Scientist: The target is the bacterial glycine cleavage system H protein: MSNPNLKFARTHEWVLSEGETAKVGISDFAVKELTDLVFMQLPGVGSEMKVGEVFGEVESVKAVSDLYGPVSGTVAAVNSELPGNLQWLSDDPFGKGWIAEIKLADRKELEALMSQDEYVKFCESQAH

The starting binder is this nanobody, numbered sequentially along its chain: EVQLVESGGGLVQPGGSLRLSCAASGRTSGIIEMGWFRQAPGKGRELVASISSFAGLTYYPDSVEGRFTISRDNAKRMVYLQMNSLRAEDTAVYYCAADRNVGAEPGYDYWGQGTQVTVSS

Computed backbone of the complex, before any changes:
């Protein structure tokens, strides 16, 4: 049974919505694919996240990946401890591994994202 | 808007190599996947390589696996297709395409004009 409030972008960001707000992070699949994480750039509090636009980045020993807004909204809070505790992305990706909390601009954007079941199937279809 | 321009096509003998280039301009921020497609006369377009913005994950169909390599230079806003061990059946117009859709619906909405690759003896 998947959580109906948990949605995923094809770029591997997750969105956990609650009313007019949502938390955003990256999936455990993404963390596994990046391997040894060494750096994360968080968005600024008060900045604007826009669907499909870069809001941050994550770096591993092998690659730098941009983080793309899965939805639009104003960044209300960031997990300021996360860059010093990158293991949380592996250990608790949907809890302690949250990156930003946003005030949603358009809740309809959530409808364009994948459910957890759809996301699992999407990940299984990726050649690796 | 995203604009894509391919180059590098030409005539090559079987077993030869070509490198195609795709220059991207305009609103290139937010492109989540770049792909190379080809279309032989009388056939539909088929994907021959793609590269994800996430971790540089690549995909190749069996028909080109091991012979074609997609790569990207984000600083130059370029995507490349290295084609080795070319065969007559690789003859086609090759298109660069970009996908900016983060949601569940995939969609290459931006296309270049194509570059001809001809493999003949």
């Amino acid at each position: 049974m998947s959580n109906p409030n948990l949605k995923f972008a094809r770029t591997h960001e997750w969105v956990l919505s609650e009313g007019e707000t949502a938390k955003v992070g990256i999936s455990d699949f993404a963390v596994k694919e990046l391997t040894d994480l060494v750096f994360m750039q968080l968005p600024g509090v008060g900045s604007e996240m826009k669907v499909g636009e870069v809001f941050g980045e994550v770096e591993s020993v092998k690659a730098v990946s941009d983080l793309y807004g899965p939805v639009s909204g104003t960044v209300a809070a960031v997990n300021s401890e996360l860059p010093g505790n990158l293991q949380w992305l592996s250990d608790d990706p949907f809890g302690k591994g949250w990156i930003a909390e946003i005030k949603l601009a358009d809740r309809k954007e959530l409808e364009a994202l994948m459910s957890q079941d759809e996301y699992v199937k999407f990940c299984e279809s990726q050649a690796h | 808007e995203v604009q894509l321009v391919e180059s590098g096509g030409g005539l090559v003998q079987p077993g030869g190599s070509l490198r195609l280039s795709c220059a991207a301009s305009g609103r290139t921020s937010g492109i989540i996947e770049m792909g190379w497609f080809r279309q032989a006369p009388g056939k539909g377009r088929e994907l021959v390589a793609s590269i994800s913005s996430f971790a540089g994950l690549t995909y190749y169909p069996d028909s080109v696996e091991g012979r074609f390599t997609i790569s990207r230079d984000n600083a130059k806003r370029m995507v490349y297709l290295q084609m080795n061990s070319l065969r007559a059946e690789d003859t086609a117009v090759y298109y660069c395409a970009a996908d900016r859709n983060v949601g569940a619906e995939p969609g290459y909405d931006y296309w270049g004009q194509g570059t001809q690759v001809t493999v003949s003896s």

All structures and binding outcomes here are computed predictions, not assay measurements.

What does D99F in the binder's CDR3 do?

Colleague: It is predicted to diminish binding, so the starting design remains the baseline. D99 forms a salt bridge with target R10, whereas the variant has no reliable placement on the target. Phenylalanine cannot supply the negative charge that pairs with arginine, which probably explains the loss.

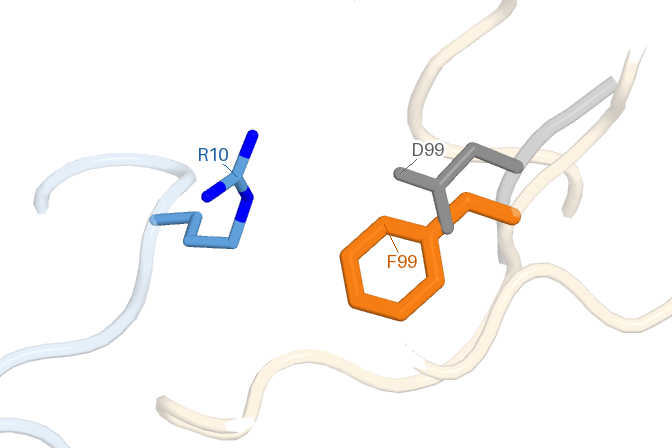
Binder mutation D99F beside target R10, with the old side chain gray, the new one orange and the target residue blue. The close-ups each come from a single predicted structure, whose polar contacts are dashed; only those that persist from model to model count as bonds in the text.

Scientist: What about G30N in CDR1 together with L57F in CDR2?

Colleague: This pair is predicted to boost binding and enters the baseline. G30 only grazes target G52 and Y68, while N30 rests against target E53. L57 hardly reaches target E33, but F57 lies against both F29 and E33 on a target helix. The larger side chains plausibly fill unused space, though their contributions cannot be separated.

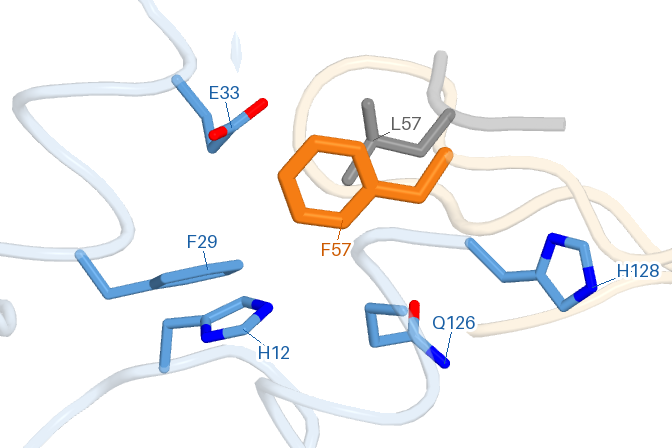
Binder mutation L57F with target H12, F29, E33, Q126 and H128.

Scientist: How does S29D in CDR1 fare?

Colleague: The prediction is a boost in binding, so D29 is kept. Serine and aspartate both make only glancing contact with target V54 and Y68. The mutation adds a negative charge at the edge of the interface, but the contacts do not explain the gain.

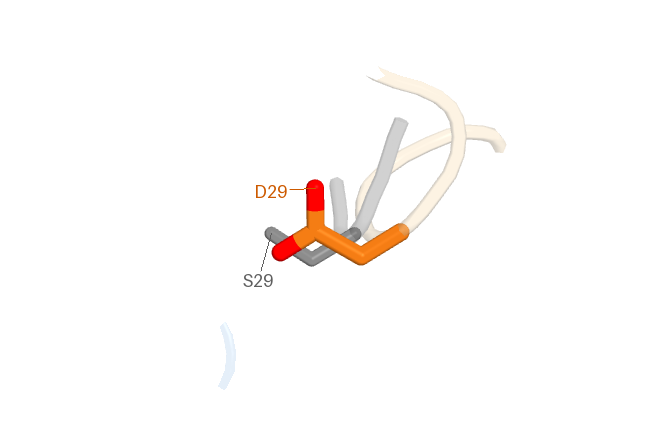
Binder mutation S29D, with no target residue close enough to be drawn.

Scientist: And D109A in CDR3?

Colleague: Binding is predicted to diminish, and D109 stays. Neither aspartate nor alanine holds a steady contact with the target, so the interface offers no direct explanation. The aspartate might help shape the loop, but that is conjecture.

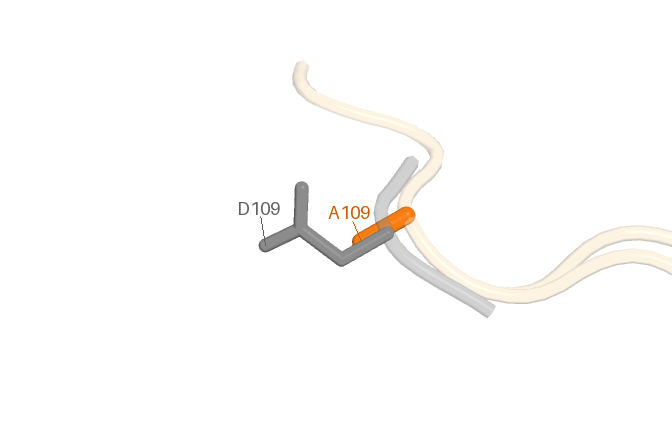
Binder mutation D109A, with no target residue near enough to appear.

Scientist: Suppose a variant combines E33M, Y59F and P106L, one in each CDR.

Colleague: That is predicted to diminish binding sharply, leaving the baseline unchanged. Binder E33 forms a salt bridge with target R10, binder P106 leans on the same arginine, and binder Y59 just brushes target S125. The variant cannot be placed with confidence. Methionine removes a charge and leucine removes proline's backbone constraint, so a disrupted site for R10 is a reasonable guess.

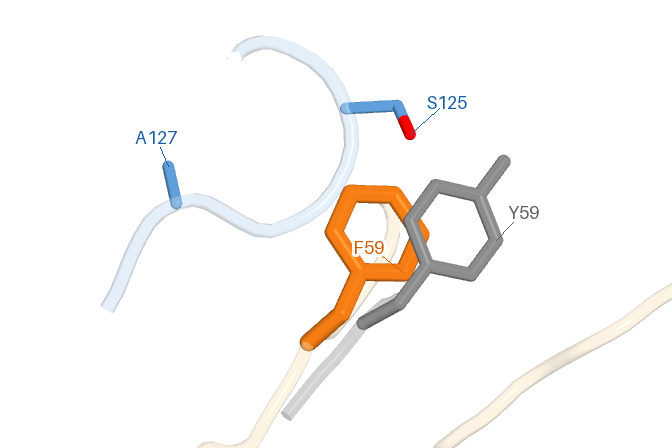
Binder mutation Y59F with target S125 and A127.

Scientist: What happens with S53R in CDR2, plus E105K and G107D in CDR3?

Colleague: Together they are predicted to boost binding, and all three carry forward. S53 hydrogen-bonds to target Y68. R53 keeps that bond, lies against the tyrosine and reaches target D66 for a salt bridge. Binder position 105 skims target R10 before and after, while 107 gives up its faint contact with it.

Elsewhere, binder D29 gains a backbone hydrogen bond to target Y68, binder F54 trades target S65 for target E33, and binder A104 loses contact with target M114. Arginine's reach and charge make an appealing explanation, but no variant isolates it.

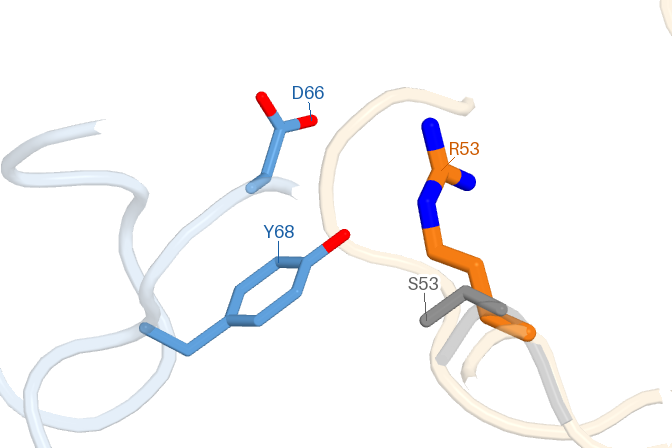
Binder mutation S53R with target D66 and Y68.

Scientist: How about R27Q, N30S and I32L, all in CDR1?

Colleague: Predicted binding diminishes greatly, so none is adopted. In the baseline, R27 forms a salt bridge with target E53, N30 lightly touches target G52, E53 and Y68, and I32 nestles against target T11 and Y68. The variant yields no dependable complex. Glutamine lacks arginine's charge, serine is shorter than asparagine, and leucine branches differently from isoleucine. Any of these could matter.

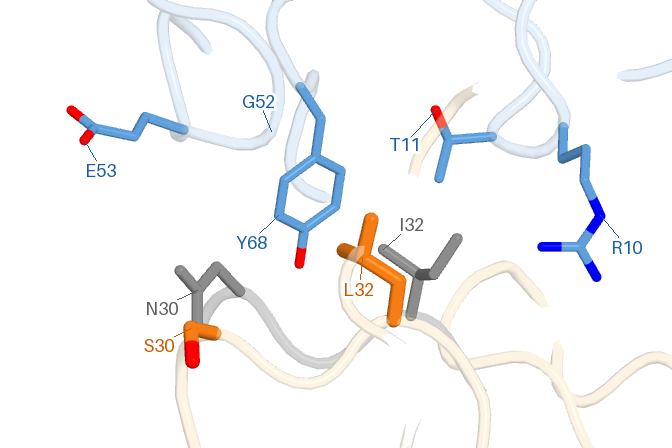
Binder mutations I32L and N30S with target R10, T11, G52, E53 and Y68.

Scientist: What comes of I31R in CDR1 with S52I and F54L in CDR2?

Colleague: They are predicted to diminish binding severely, and the baseline holds. F54 sits among target H12, A30, E33 and L34, whereas I31 and S52 only graze target Y68 and Q126, respectively. The variant's position is uncertain. Leucine may fill the ring's niche poorly, though the added charge at 31 or bulk at 52 could also be responsible.

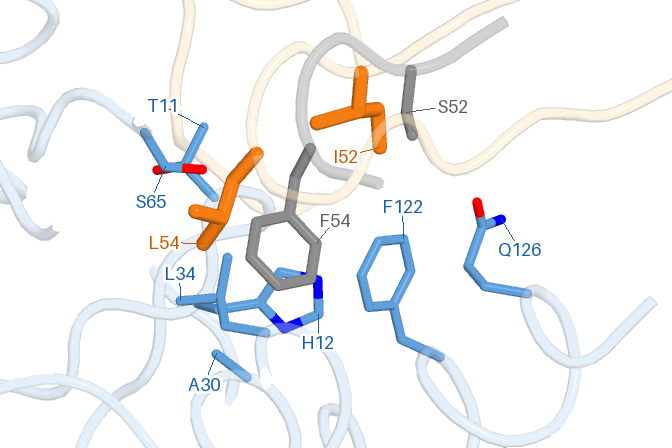
Binder mutations F54L and S52I with target residues including H12, A30, L34 and Q126.

Scientist: And binder E33K in CDR1 with V102L in CDR3?

Colleague: Binding is predicted to diminish steeply, so both are discarded. Lysine puts a positive charge where binder E33 pairs with target R10, which could turn attraction into repulsion. V102 fits against target A9 and G52 while its backbone hydrogen-bonds to that of R10, and a longer leucine might disturb this close approach. With no trustworthy structure for the variant, both ideas remain inferences.

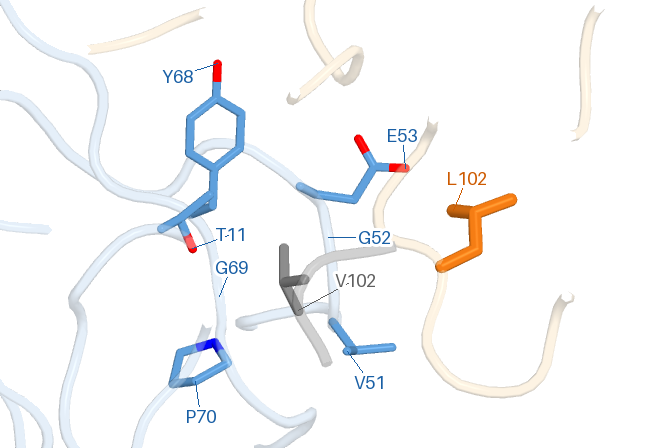
Binder mutation V102L, laid onto the earlier design's pose, with target residues including T11, V51, G52 and Y68.

Scientist: What is the effect of R27K in CDR1 and G103A in CDR3?

Colleague: The pair is predicted to diminish binding greatly and is not kept. R27's salt bridge with target E53 disappears, as K27 finds no lasting contact despite carrying the same charge. G103 makes a backbone hydrogen bond to target R10, while A103 instead rests against target A112. Arginine's longer reach may be needed, or glycine's small size and backbone freedom, or both.

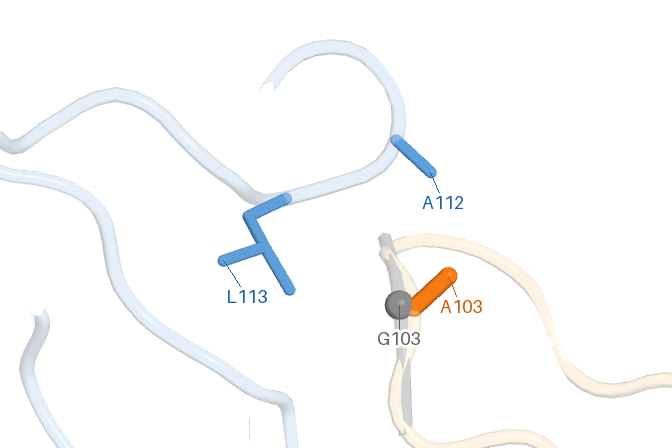
Binder mutation G103A with target A112 and L113.

Scientist: What does I31V in CDR1 do?

Colleague: It is predicted to boost binding and joins the baseline. Both residues have only marginal contact with target Y68, and the gains appear elsewhere. Binder N30 now hydrogen-bonds to target E53, and binder T58 forms a backbone-to-backbone hydrogen bond with target A127. Trimming the side chain by one carbon may let the loops settle differently.

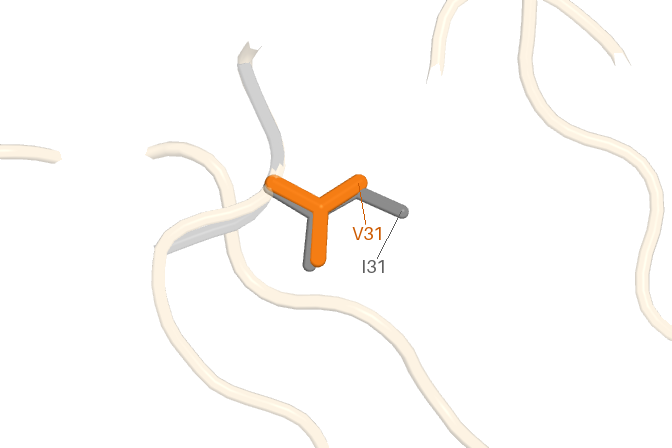
Binder mutation I31V, with no target residue close enough to be shown.

Scientist: How does a variant with R27Y in CDR1 and N101D and V102Q in CDR3 compare?

Colleague: Its predicted binding is greatly diminished, so the baseline stands. The mutations affect R27's salt bridge with target E53 and the residues at 101 and 102 whose backbones hydrogen-bond to target R10. No clear binding arrangement emerges. Tyrosine cannot replace the positive charge, aspartate adds a negative one, and polar glutamine may fit poorly in valine's place beside target A9 and G52.

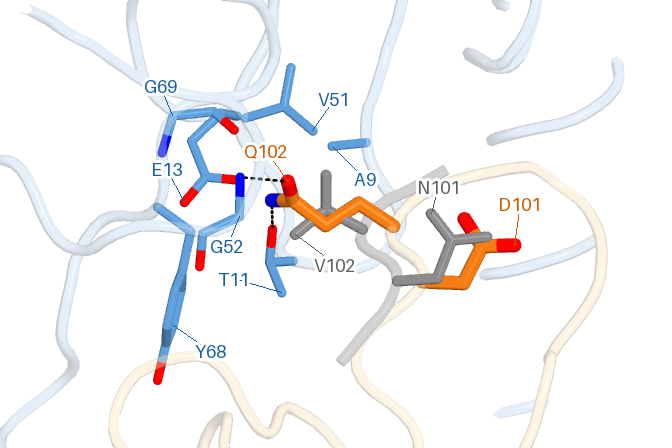
Binder mutations V102Q and N101D with target residues including A9, T11, E13 and G52.

Scientist: What about R27K in CDR1 alongside F54V and F57L in CDR2?

Colleague: This is predicted to diminish binding substantially, and it is set aside. In the baseline, R27 pairs with target E53, F54 occupies its niche by target H12 and L34, and F57 spans target F29, E33, Q126, A127 and H128. The variant's contacts cannot be assigned reliably. Smaller aliphatic side chains probably cover less surface than the rings, but R27K may contribute too.

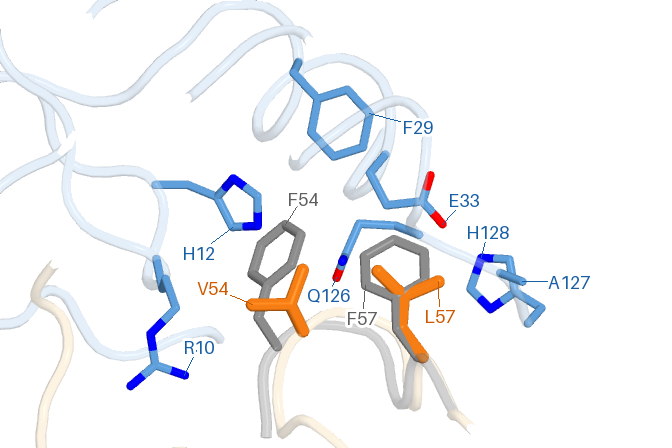
Binder mutations F57L and F54V, laid onto the earlier design's pose, with target residues including H12, F29, E33 and H128.

Scientist: And binder E33Y in CDR1 combined with V102M in CDR3?

Colleague: The prediction is much diminished binding, so neither carries forward. Tyrosine removes the charge that binder E33 offers target R10, and methionine puts a long, flexible chain where compact valine meets target A9 and G52. Either could explain why the variant lacks a well-defined position on the target.

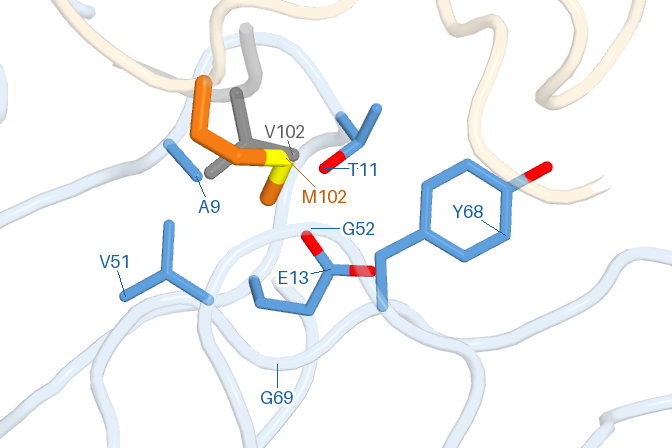
Binder mutation V102M with target residues including A9, T11, V51 and G52.

Scientist: What follows from F57M in CDR2 and G103L in CDR3?

Colleague: They are predicted to diminish binding heavily, and both are dropped. F57 bridges the target's helix and C-terminal tail, while G103's backbone bonds to target R10. The new contacts are uncertain. Methionine is hydrophobic but lacks a flat ring, and leucine may crowd a stretch of loop that suits glycine.

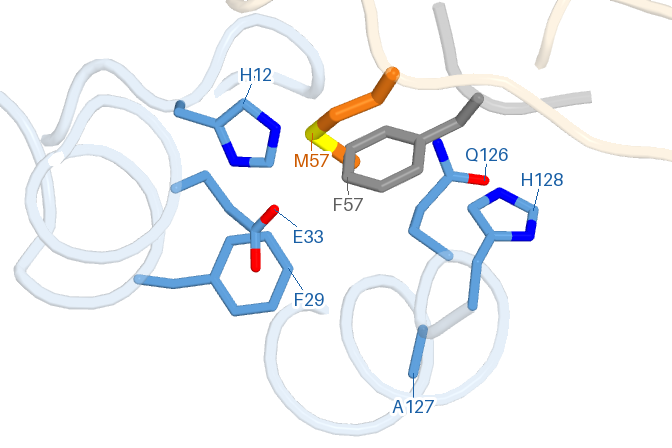
Binder mutation F57M with target H12, F29, E33, Q126, A127 and H128.

Scientist: How do N30H in CDR1 and D99Q and A104G in CDR3 fare?

Colleague: Binding is predicted to diminish by a wide margin, so the baseline is retained. N30 hydrogen-bonds to target E53, D99 forms its salt bridge with target R10, and A104 pairs backbone to backbone with target A112. The variant finds no convincing placement. Losing the charge at 99 would fit the D99F result, although histidine's bulk or glycine's flexibility could add to the damage.

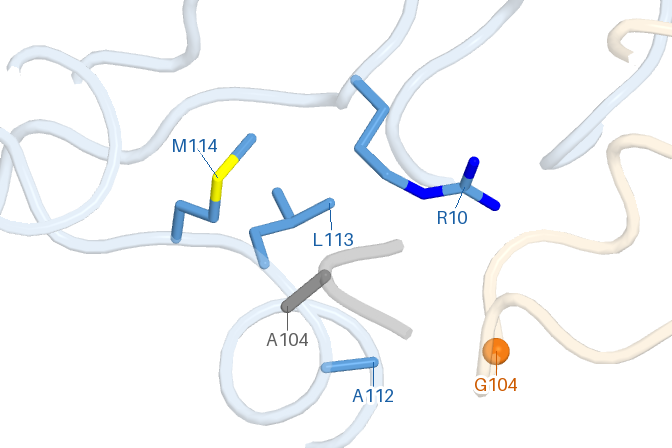
Binder mutation A104G, laid onto the earlier design's pose, with target R10, A112, L113 and M114.

Scientist: Which design comes out best overall?

Colleague: The one carrying S29D, G30N, I31V, S53R, L57F, E105K and G107D. Together these are predicted to boost binding greatly over the start, with a confidently modelled interface. Its sequence is: EVQLVESGGGLVQPGGSLRLSCAASGRTDNVIEMGWFRQAPGKGRELVASISRFAGFTYYPDSVEGRFTISRDNAKRMVYLQMNSLRAEDTAVYYCAADRNVGAKPDYDYWGQGTQVTVSS

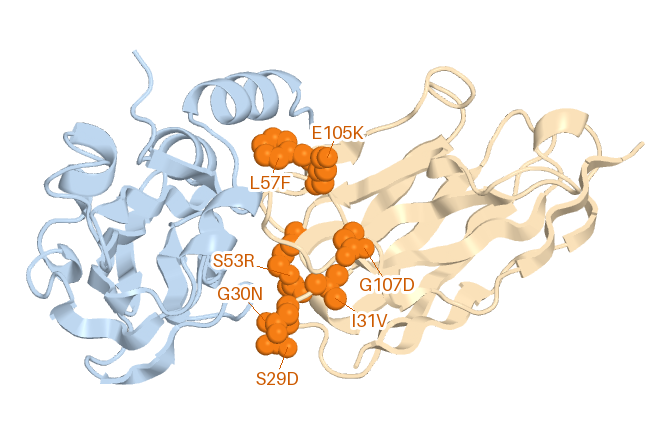
The whole final complex, with the target pale blue, the binder pale orange and side chains that differ from the start as orange spheres.

Scientist: So what does this target want from a binder?

Colleague: The predictions favor surrounding target R10 with acidic side chains at binder 33 and 99, proline at 106, and backbone hydrogen bonds from N101, V102 and G103. Compact valine and glycine appear to suit that stretch, with binder A104 bonding to the backbone of target A112.

In CDR2 they favor aromatic rings at 54 and 57 against the helix around target E33, with binder A55, F57 and T58 engaging the target's tail. Binder R27 and N30 offer charged and polar partners for target E53, and binder D29, I32 and R53 gather around target Y68, although R53's salt bridge with target D66 is absent from the final model. Valine at binder 31 and aspartate at 109 are preferred despite little or no direct contact.

The predictions argue against removing the acids facing target R10, enlarging binder 102 or 103, replacing the CDR2 rings, or treating lysine as equivalent to binder R27. Of those warnings, only the one for D99 rests on a single mutation, so the others are less certain position by position.